Researcher: The target is an Lrp/AsnC family transcriptional regulator from Streptomyces. Its site combines a strand, an adjoining loop and a helix.

Target sequence: MIRGYTAVIEDSRAGMLQAFIEIRLLGATDSDEIEGIAESIPEIEESHSIAGTSDALLKLRVRDVKHLQQVINAVRRTGKVEGTKTFIIMNTWTRATARAGTP

Starting minibinder, 81 residues: HEEEEGAVILEVDMGPEPDEEFVRFLERFFRLFRRLLRLARRKRSPGAREVRRRVSRLRVSKRNPREAWALLTASYRRVAQ

The two are predicted to dock like this:
């Protein structure tokens, strides 16, 4: 029986910097282009189209702040965004779902 | 037993241009911020939780690096006392 293997893998990935980039597209840009932006940048793990004053929220994982800046620059260099806001994930809470199922 | 507190995100304005000095500042800022979060979790006091909530609403940018740092360090000292 192998114990602890999953924890080691999770710790390795959890040691990286995680962030969201909130995107506002230029007014003439088709919202379908959000997925293309995300696909072009391998550090982006999730793309969420959102309602409100911004168009999308991109979740990403990078090694450090320098790497984060590079990803932000890559997003800006697409020429399709009017503005970005960056949110660093400092701590995450996830509701534990009991897989065995008793409240 | 203690429940894990809610998610914490920190808004950062990286600005329109690359800035290595700001990158280095942010790395220092994040290290102290994480230390504050760990300390506040250990303290588990209402005061420590309130400080944690206040610092989590900061916006950090090139325009306010000294102000943001001063607030973070003062907050850390308050929790650590």
């Amino acid at each position: 029986m192998i114990r602890g293997y999953t924890a080691v893998i999770e710790d390795s990935r959890a040691g990286m910097l995680q962030a969201f980039i909130e995107i506002r597209l230029l007014g003439a840009t088709d919202s379908d282009e959000i997925e293309g932006i995300a696909e072009s940048i391998p550090e982006i793990e999730e793309s969420h189209s959102i309602a409100g004053t911004s168009d999308a929220l991109l979740k990403l994982r990078v090694r450090d702040v320098k790497h984060l800046q590079q990803v932000i620059n890559a997003v800006r260099r697409t020429g399709k965004v009017e503005g970005t806001k960056t949110f660093i994930i400092m701590n995450t809470w996830t509701r534990a779902t009991a897989r065995a199922g008793t409240p | 037993h203690e429940e894990e507190e809610g998610a914490v995100i920190l808004e950062v304005d990286m600005g329109p241009e690359p800035d290595e000095e700001f990158v280095r500042f942010l790395e220092r800022f994040f290290r102290l911020f994480r230390r504050l979060l760990r300390l506040a979790r250990r303290k588990r006091s209402p005061g420590a939780r309130e400080v944690r909530r206040r610092v989590s609403r900061l916006r950090v940018s090139k325009r306010n690096p000294r102000e943001a740092w001063a607030l973070l360090t003062a907050s850390y000292r308050r929790v650590a006392q």

Modeller: All structures here are predicted, and the binding outcomes are computed from them rather than measured. Binder Val8, Leu10 and Val12 pair backbone to backbone with the target between Thr86 and Asn91. The binder's first helix covers target Val65, Ile88 and Met90.

Researcher: Should the binder replacements E5D and G6E go into affinity maturation?

Modeller: Yes, predicted binding improves, making this variant the incumbent. In the binder's opening loop, Asp5 grazes target Asn91 and Trp93 as glutamate does. Glu6 gains a backbone hydrogen bond to target Asn91, perhaps because replacing flexible glycine steadies the loop, though neither replacement is tested alone.

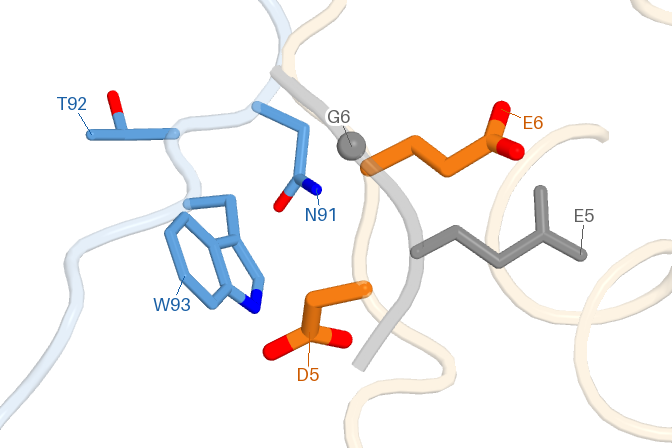
G6E and E5D beside target Asn91, Thr92 and Trp93, with old side chains gray, new ones orange and target residues blue. These views use one predicted model apiece and draw its polar contacts as dashes; some don't hold up in repeat predictions, and the text doesn't count them.

Researcher: Do D5L, E6I and L26F make the association less stable?

Modeller: Yes, much less stable in the prediction. Helix residue 26 adds target Ile88 to its Val65 contact, but binder positions 6 and 8 lose their hydrogen bonds to target Asn91. A loosened loop may outweigh the extra packing.

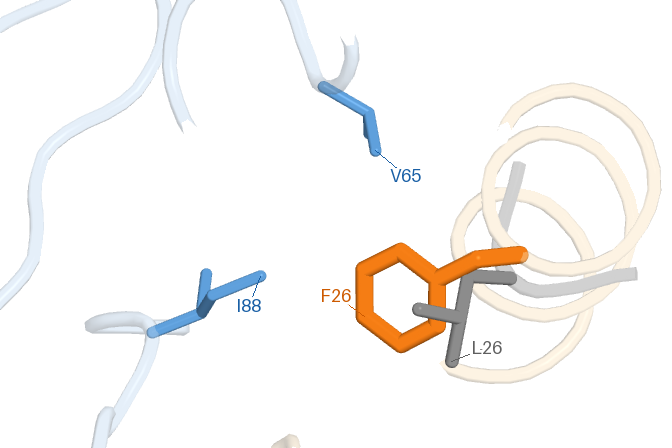
L26F beside target Val65 and Ile88.

Researcher: Are D5S and I9S enhancing, neutral or detrimental for affinity?

Modeller: Strongly detrimental, as modelled. Binder position 5 stays peripheral. On the binder strand, Ile9 rests against target Phe87 and Ile89, whereas small, polar serine hardly reaches that surface, probably leaving it uncovered.

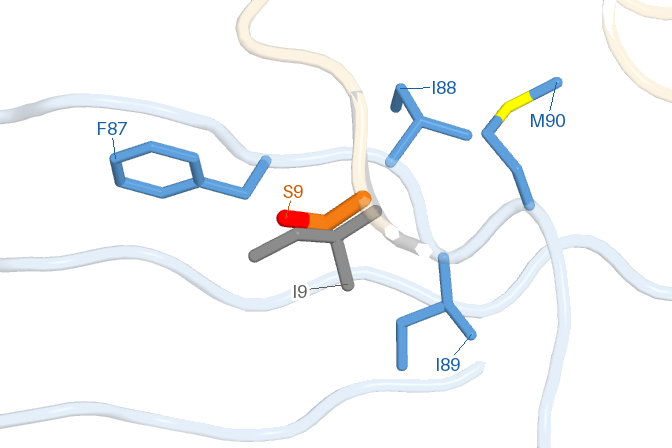
I9S beside target Phe87, Ile88, Ile89 and Met90.

Researcher: What is the net effect of giving the incumbent D5V, G15S and R34M?

Modeller: A large predicted loss. In the incumbent, Asp5 is peripheral, the Gly15 backbone bonds to target Arg76, and Arg34 meets target Met90. The variant cannot be placed reliably, so contacts cannot explain the loss.

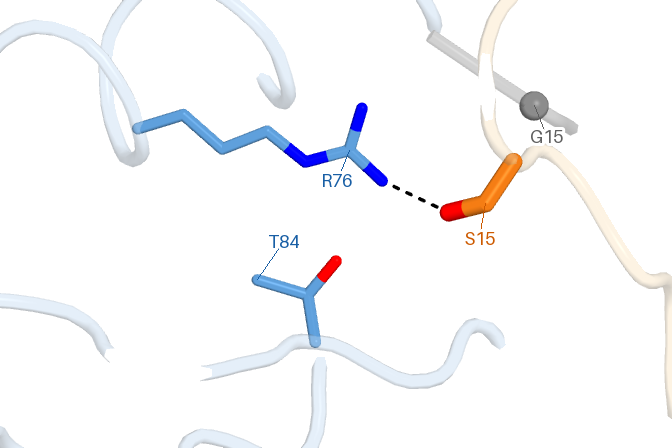
G15S beside target Arg76 and Thr84.

Researcher: How do A7I and L37F affect binding strength?

Modeller: Computed strength falls sharply. Loop position 7 still only brushes the target. Helix position 37 shifts from target Met90 to Asn91, and binder Phe30 also loses Met90, suggesting that the bulky ring disturbs packing around that methionine.

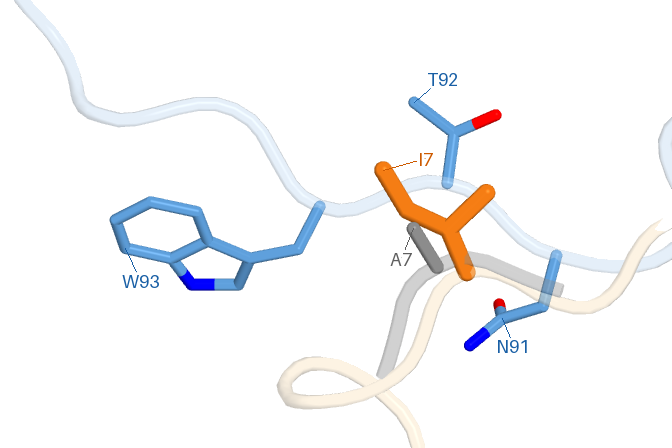
A7I beside target Asn91, Thr92 and Trp93.

Researcher: Should E17D and E27A be carried forward?

Modeller: No, they are expected to undermine binding severely. Binder loop residue Glu17 skims target Gln69, while helix residue Glu27 lies against target Val65. Alanine might forfeit that packing, but there is no dependable model of this complex.

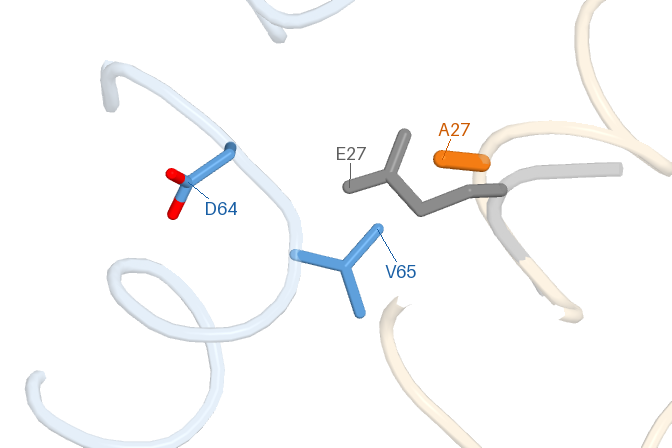
E27A beside target Asp64 and Val65.

Researcher: Do A7F, L10I and M14P destabilize the association?

Modeller: Yes, predicted stability drops greatly, and the binder's placement becomes uncertain. In the incumbent, Ala7 is marginal, Leu10 pairs with target Ile88 and touches Met90, and Met14 contacts target Val65, Gln69 and Ile72. Proline could distort the binder loop, but no replacement can be singled out.

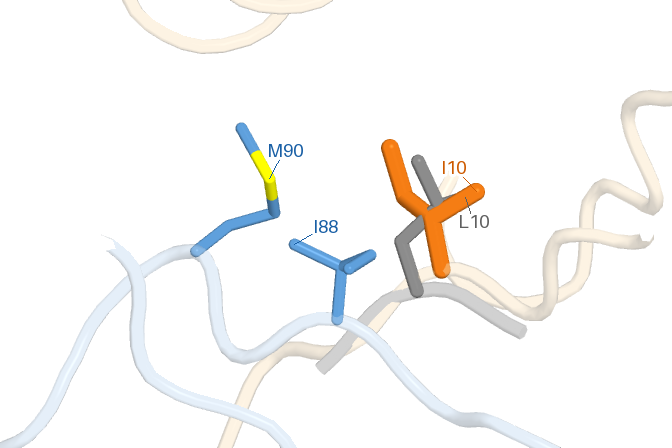
L10I beside target Ile88 and Met90.

Researcher: How would you classify I9L, V23I and F30L?

Modeller: As enhancing predicted affinity, so this becomes the incumbent. Binder Leu9 keeps target Phe87 and Ile89 and adds Phe20. On the binder helix, Ile23 retains target Val65 and Lys66, while Leu30 gives up Val65 but keeps target Leu17, Ile88 and Met90. Binder Glu20 also gains a salt bridge to target Lys66. Together, the reshaped hydrophobic side chains seem to fit better.

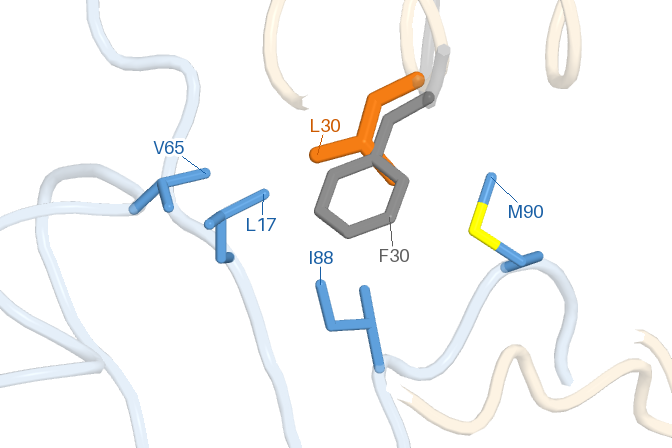
F30L beside target Leu17, Val65, Ile88 and Met90.

Researcher: What is the net result of D5V, L9V and G15Q?

Modeller: A large loss in modelled binding. Binder position 5 remains peripheral, and position 15 keeps its backbone bond, which in this incumbent goes to target Gln69. The shorter Val9 no longer reaches target Phe20, which may matter more than the binder loop's new contacts with target Arg76.

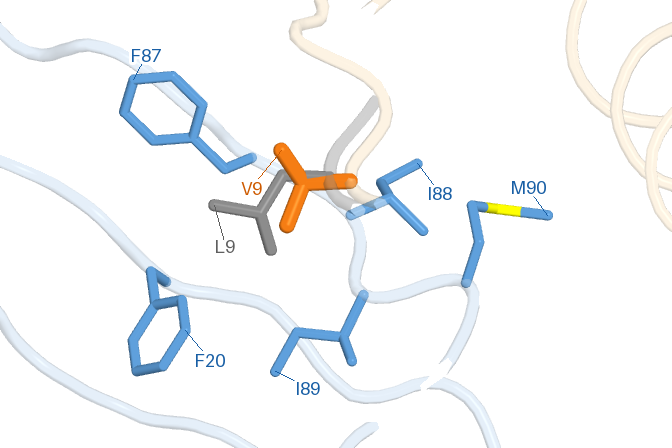
L9V beside target Phe20, Phe87 and Ile89.

Researcher: What impact do V8I, E20Y and R34L have on binding strength?

Modeller: It is predicted to decrease. Binder Ile8 preserves valine's contacts, and Leu34 settles against target Met90. Tyr20 touches target Lys66 but, being uncharged, cannot keep the salt bridge, a plausible source of the loss.

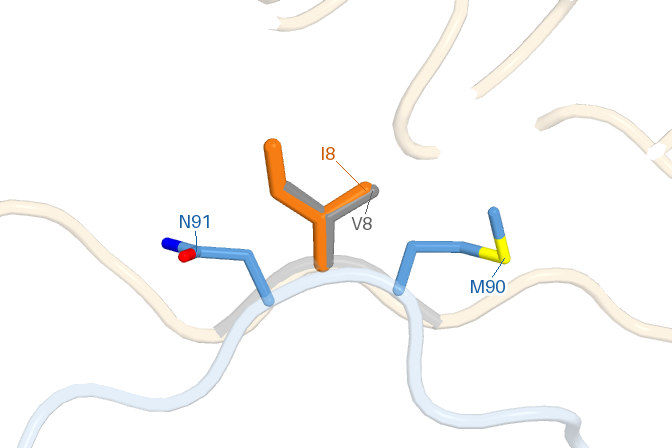
V8I beside target Met90 and Asn91.

Researcher: Do E6Q, I23A and R41L belong in affinity maturation?

Modeller: They are optional; predicted binding is about the same, and the incumbent stays. Binder Gln6 keeps its backbone bond and adds contact with target Trp93. Ala23 loses target Lys66, and Leu41 lacks arginine's hydrogen bond to target Asn91. These changes may cancel, or each may matter little.

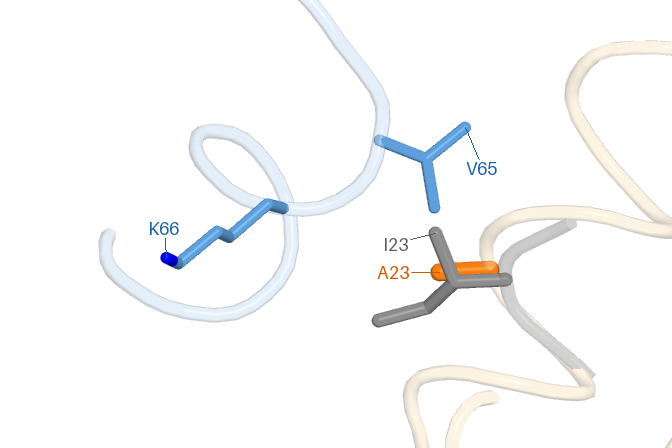
I23A beside target Val65 and Lys66.

Researcher: Is the association less stable with L9I, L10Y and G15T?

Modeller: Yes, far less by prediction, with no trustworthy bound arrangement. Earlier incumbents accommodate Ile9, so suspicion falls more on bulky tyrosine beside target Met90, or on threonine restricting the binder loop that bonds to target Gln69.

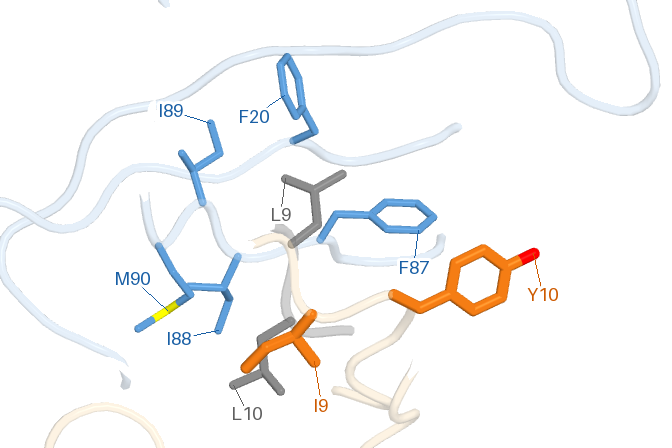
L9I and L10Y beside target Phe20, Phe87, Ile88, Ile89 and Met90.

Researcher: Do E11P and E21A count as enhancing, neutral or detrimental?

Modeller: Detrimental to computed affinity. Binder position 21 has no lasting contact either way. Pro11 still touches target Phe87, but binder Leu9, Val12 and Met14 each lose some packing. Proline suits strands poorly and may bend this one.

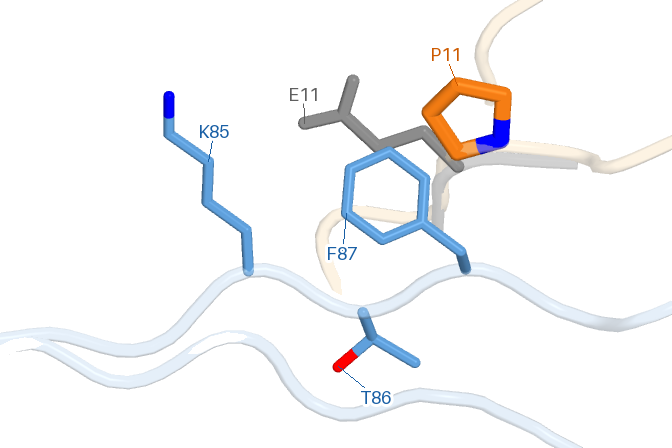
E11P beside target Lys85, Thr86 and Phe87.

Researcher: On balance, what do V8L, V12I and L37A do?

Modeller: They bring a large predicted loss. Binder Ile12 retains valine's contacts, but Leu8 loses its backbone pairing and packing with target Asn91, and Ala37 falls short of target Met90. Both losses probably loosen the hold on the target loop.

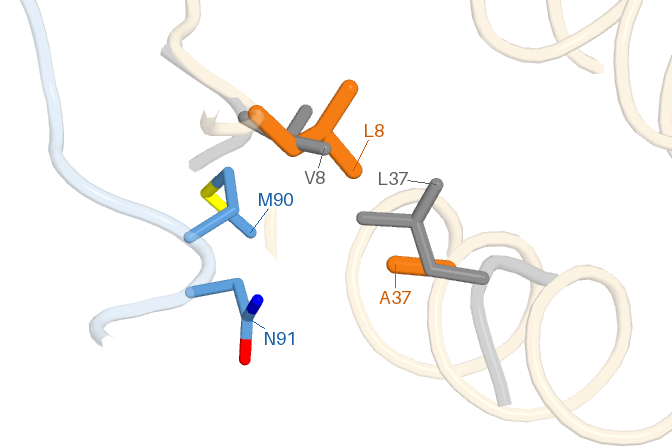
V8L and L37A beside target Met90 and Asn91.

Researcher: What happens to binding strength with E11D, E17H and E27W?

Modeller: Modelled strength decreases steeply. Binder positions 11 and 17 keep similar contacts. Trp27 spreads onto target Leu17 and Asp64 but loses glutamate's hydrogen bond to the target Val65 backbone, while binder Arg41 loses its bond to target Asn91. The added bulk apparently does not compensate.

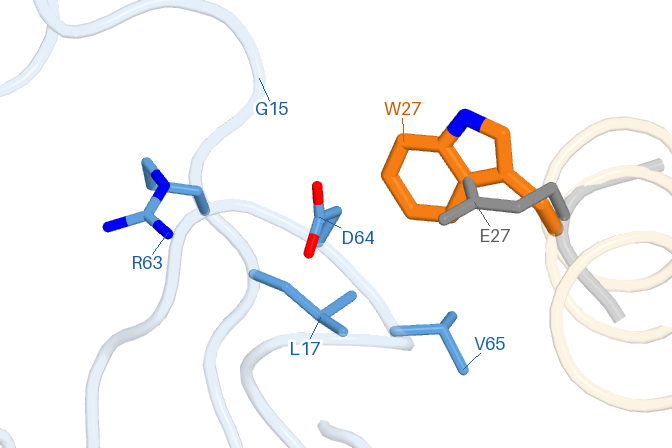
E27W beside target Leu17, Asp64 and Val65.

Researcher: Should E2H, A7P and M14L go into affinity maturation?

Modeller: Yes, they are predicted to boost binding and are kept. Binder position 2 makes no steady contact, and position 7 stays marginal. Leu14 keeps methionine's contacts with target Val65 and Gln69, adds Leu68 and Ile72, and bonds through its backbone to target Arg76. Branched leucine may fit this helix better, offsetting hydrogen bonds lost at target Asn91, though its contribution is not isolated.

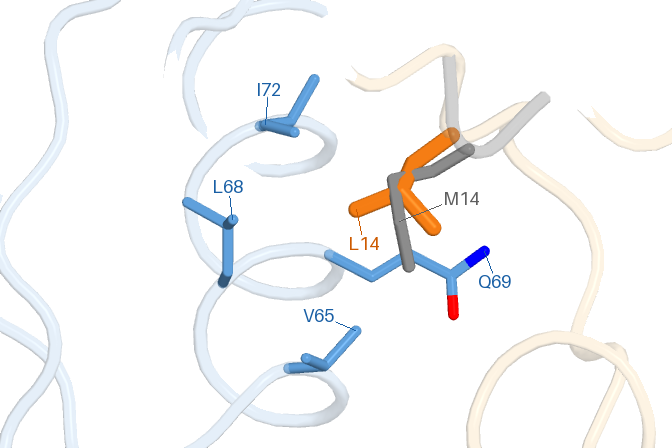
M14L beside target Val65, Leu68, Gln69 and Ile72.

Researcher: Which design is best overall?

Modeller: The one carrying E2H, E5D, G6E, A7P, I9L, M14L, V23I and F30L. Its predicted binding is far better than the starting design's, and its interface is modelled confidently.

Final sequence: HHEEDEPVLLEVDLGPEPDEEFIRFLERFLRLFRRLLRLARRKRSPGAREVRRRVSRLRVSKRNPREAWALLTASYRRVAQ

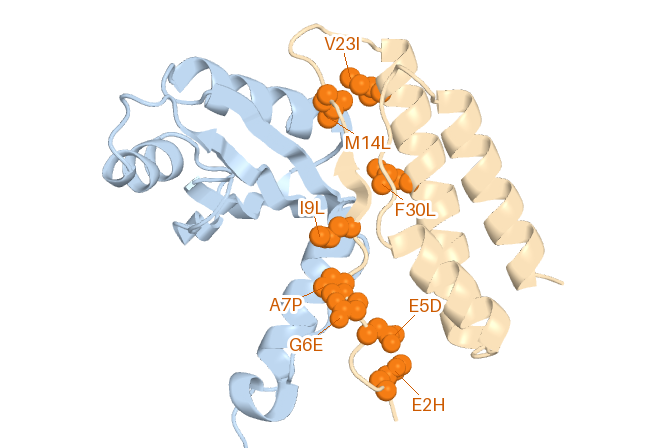
The final complex, with the target pale blue, the binder pale orange and side chains that differ from the start as orange spheres.

Researcher: So what does this target want from a binder?

Modeller: The predictions favor backbone pairing from binder Val8, Leu10 and Val12 to target Met90, Ile88 and Thr86, surrounded by medium-sized hydrophobic side chains. Leucine appears to suit binder position 9 against target Phe20, Phe87 and Ile89, position 14 against the target helix, and position 30 against target Leu17, Ile88 and Met90. Binder Ile23, Leu26 and Glu27 cover target Val65, while the loop backbone around binder Gly15 bonds to target Gln69 and Asn73.

They disfavor variants that shrink binder position 9, put proline in the strand, or replace Leu10, Gly15, Glu20, Glu27 or Leu37. Because every variant combines replacements, these preferences for single positions remain inferences.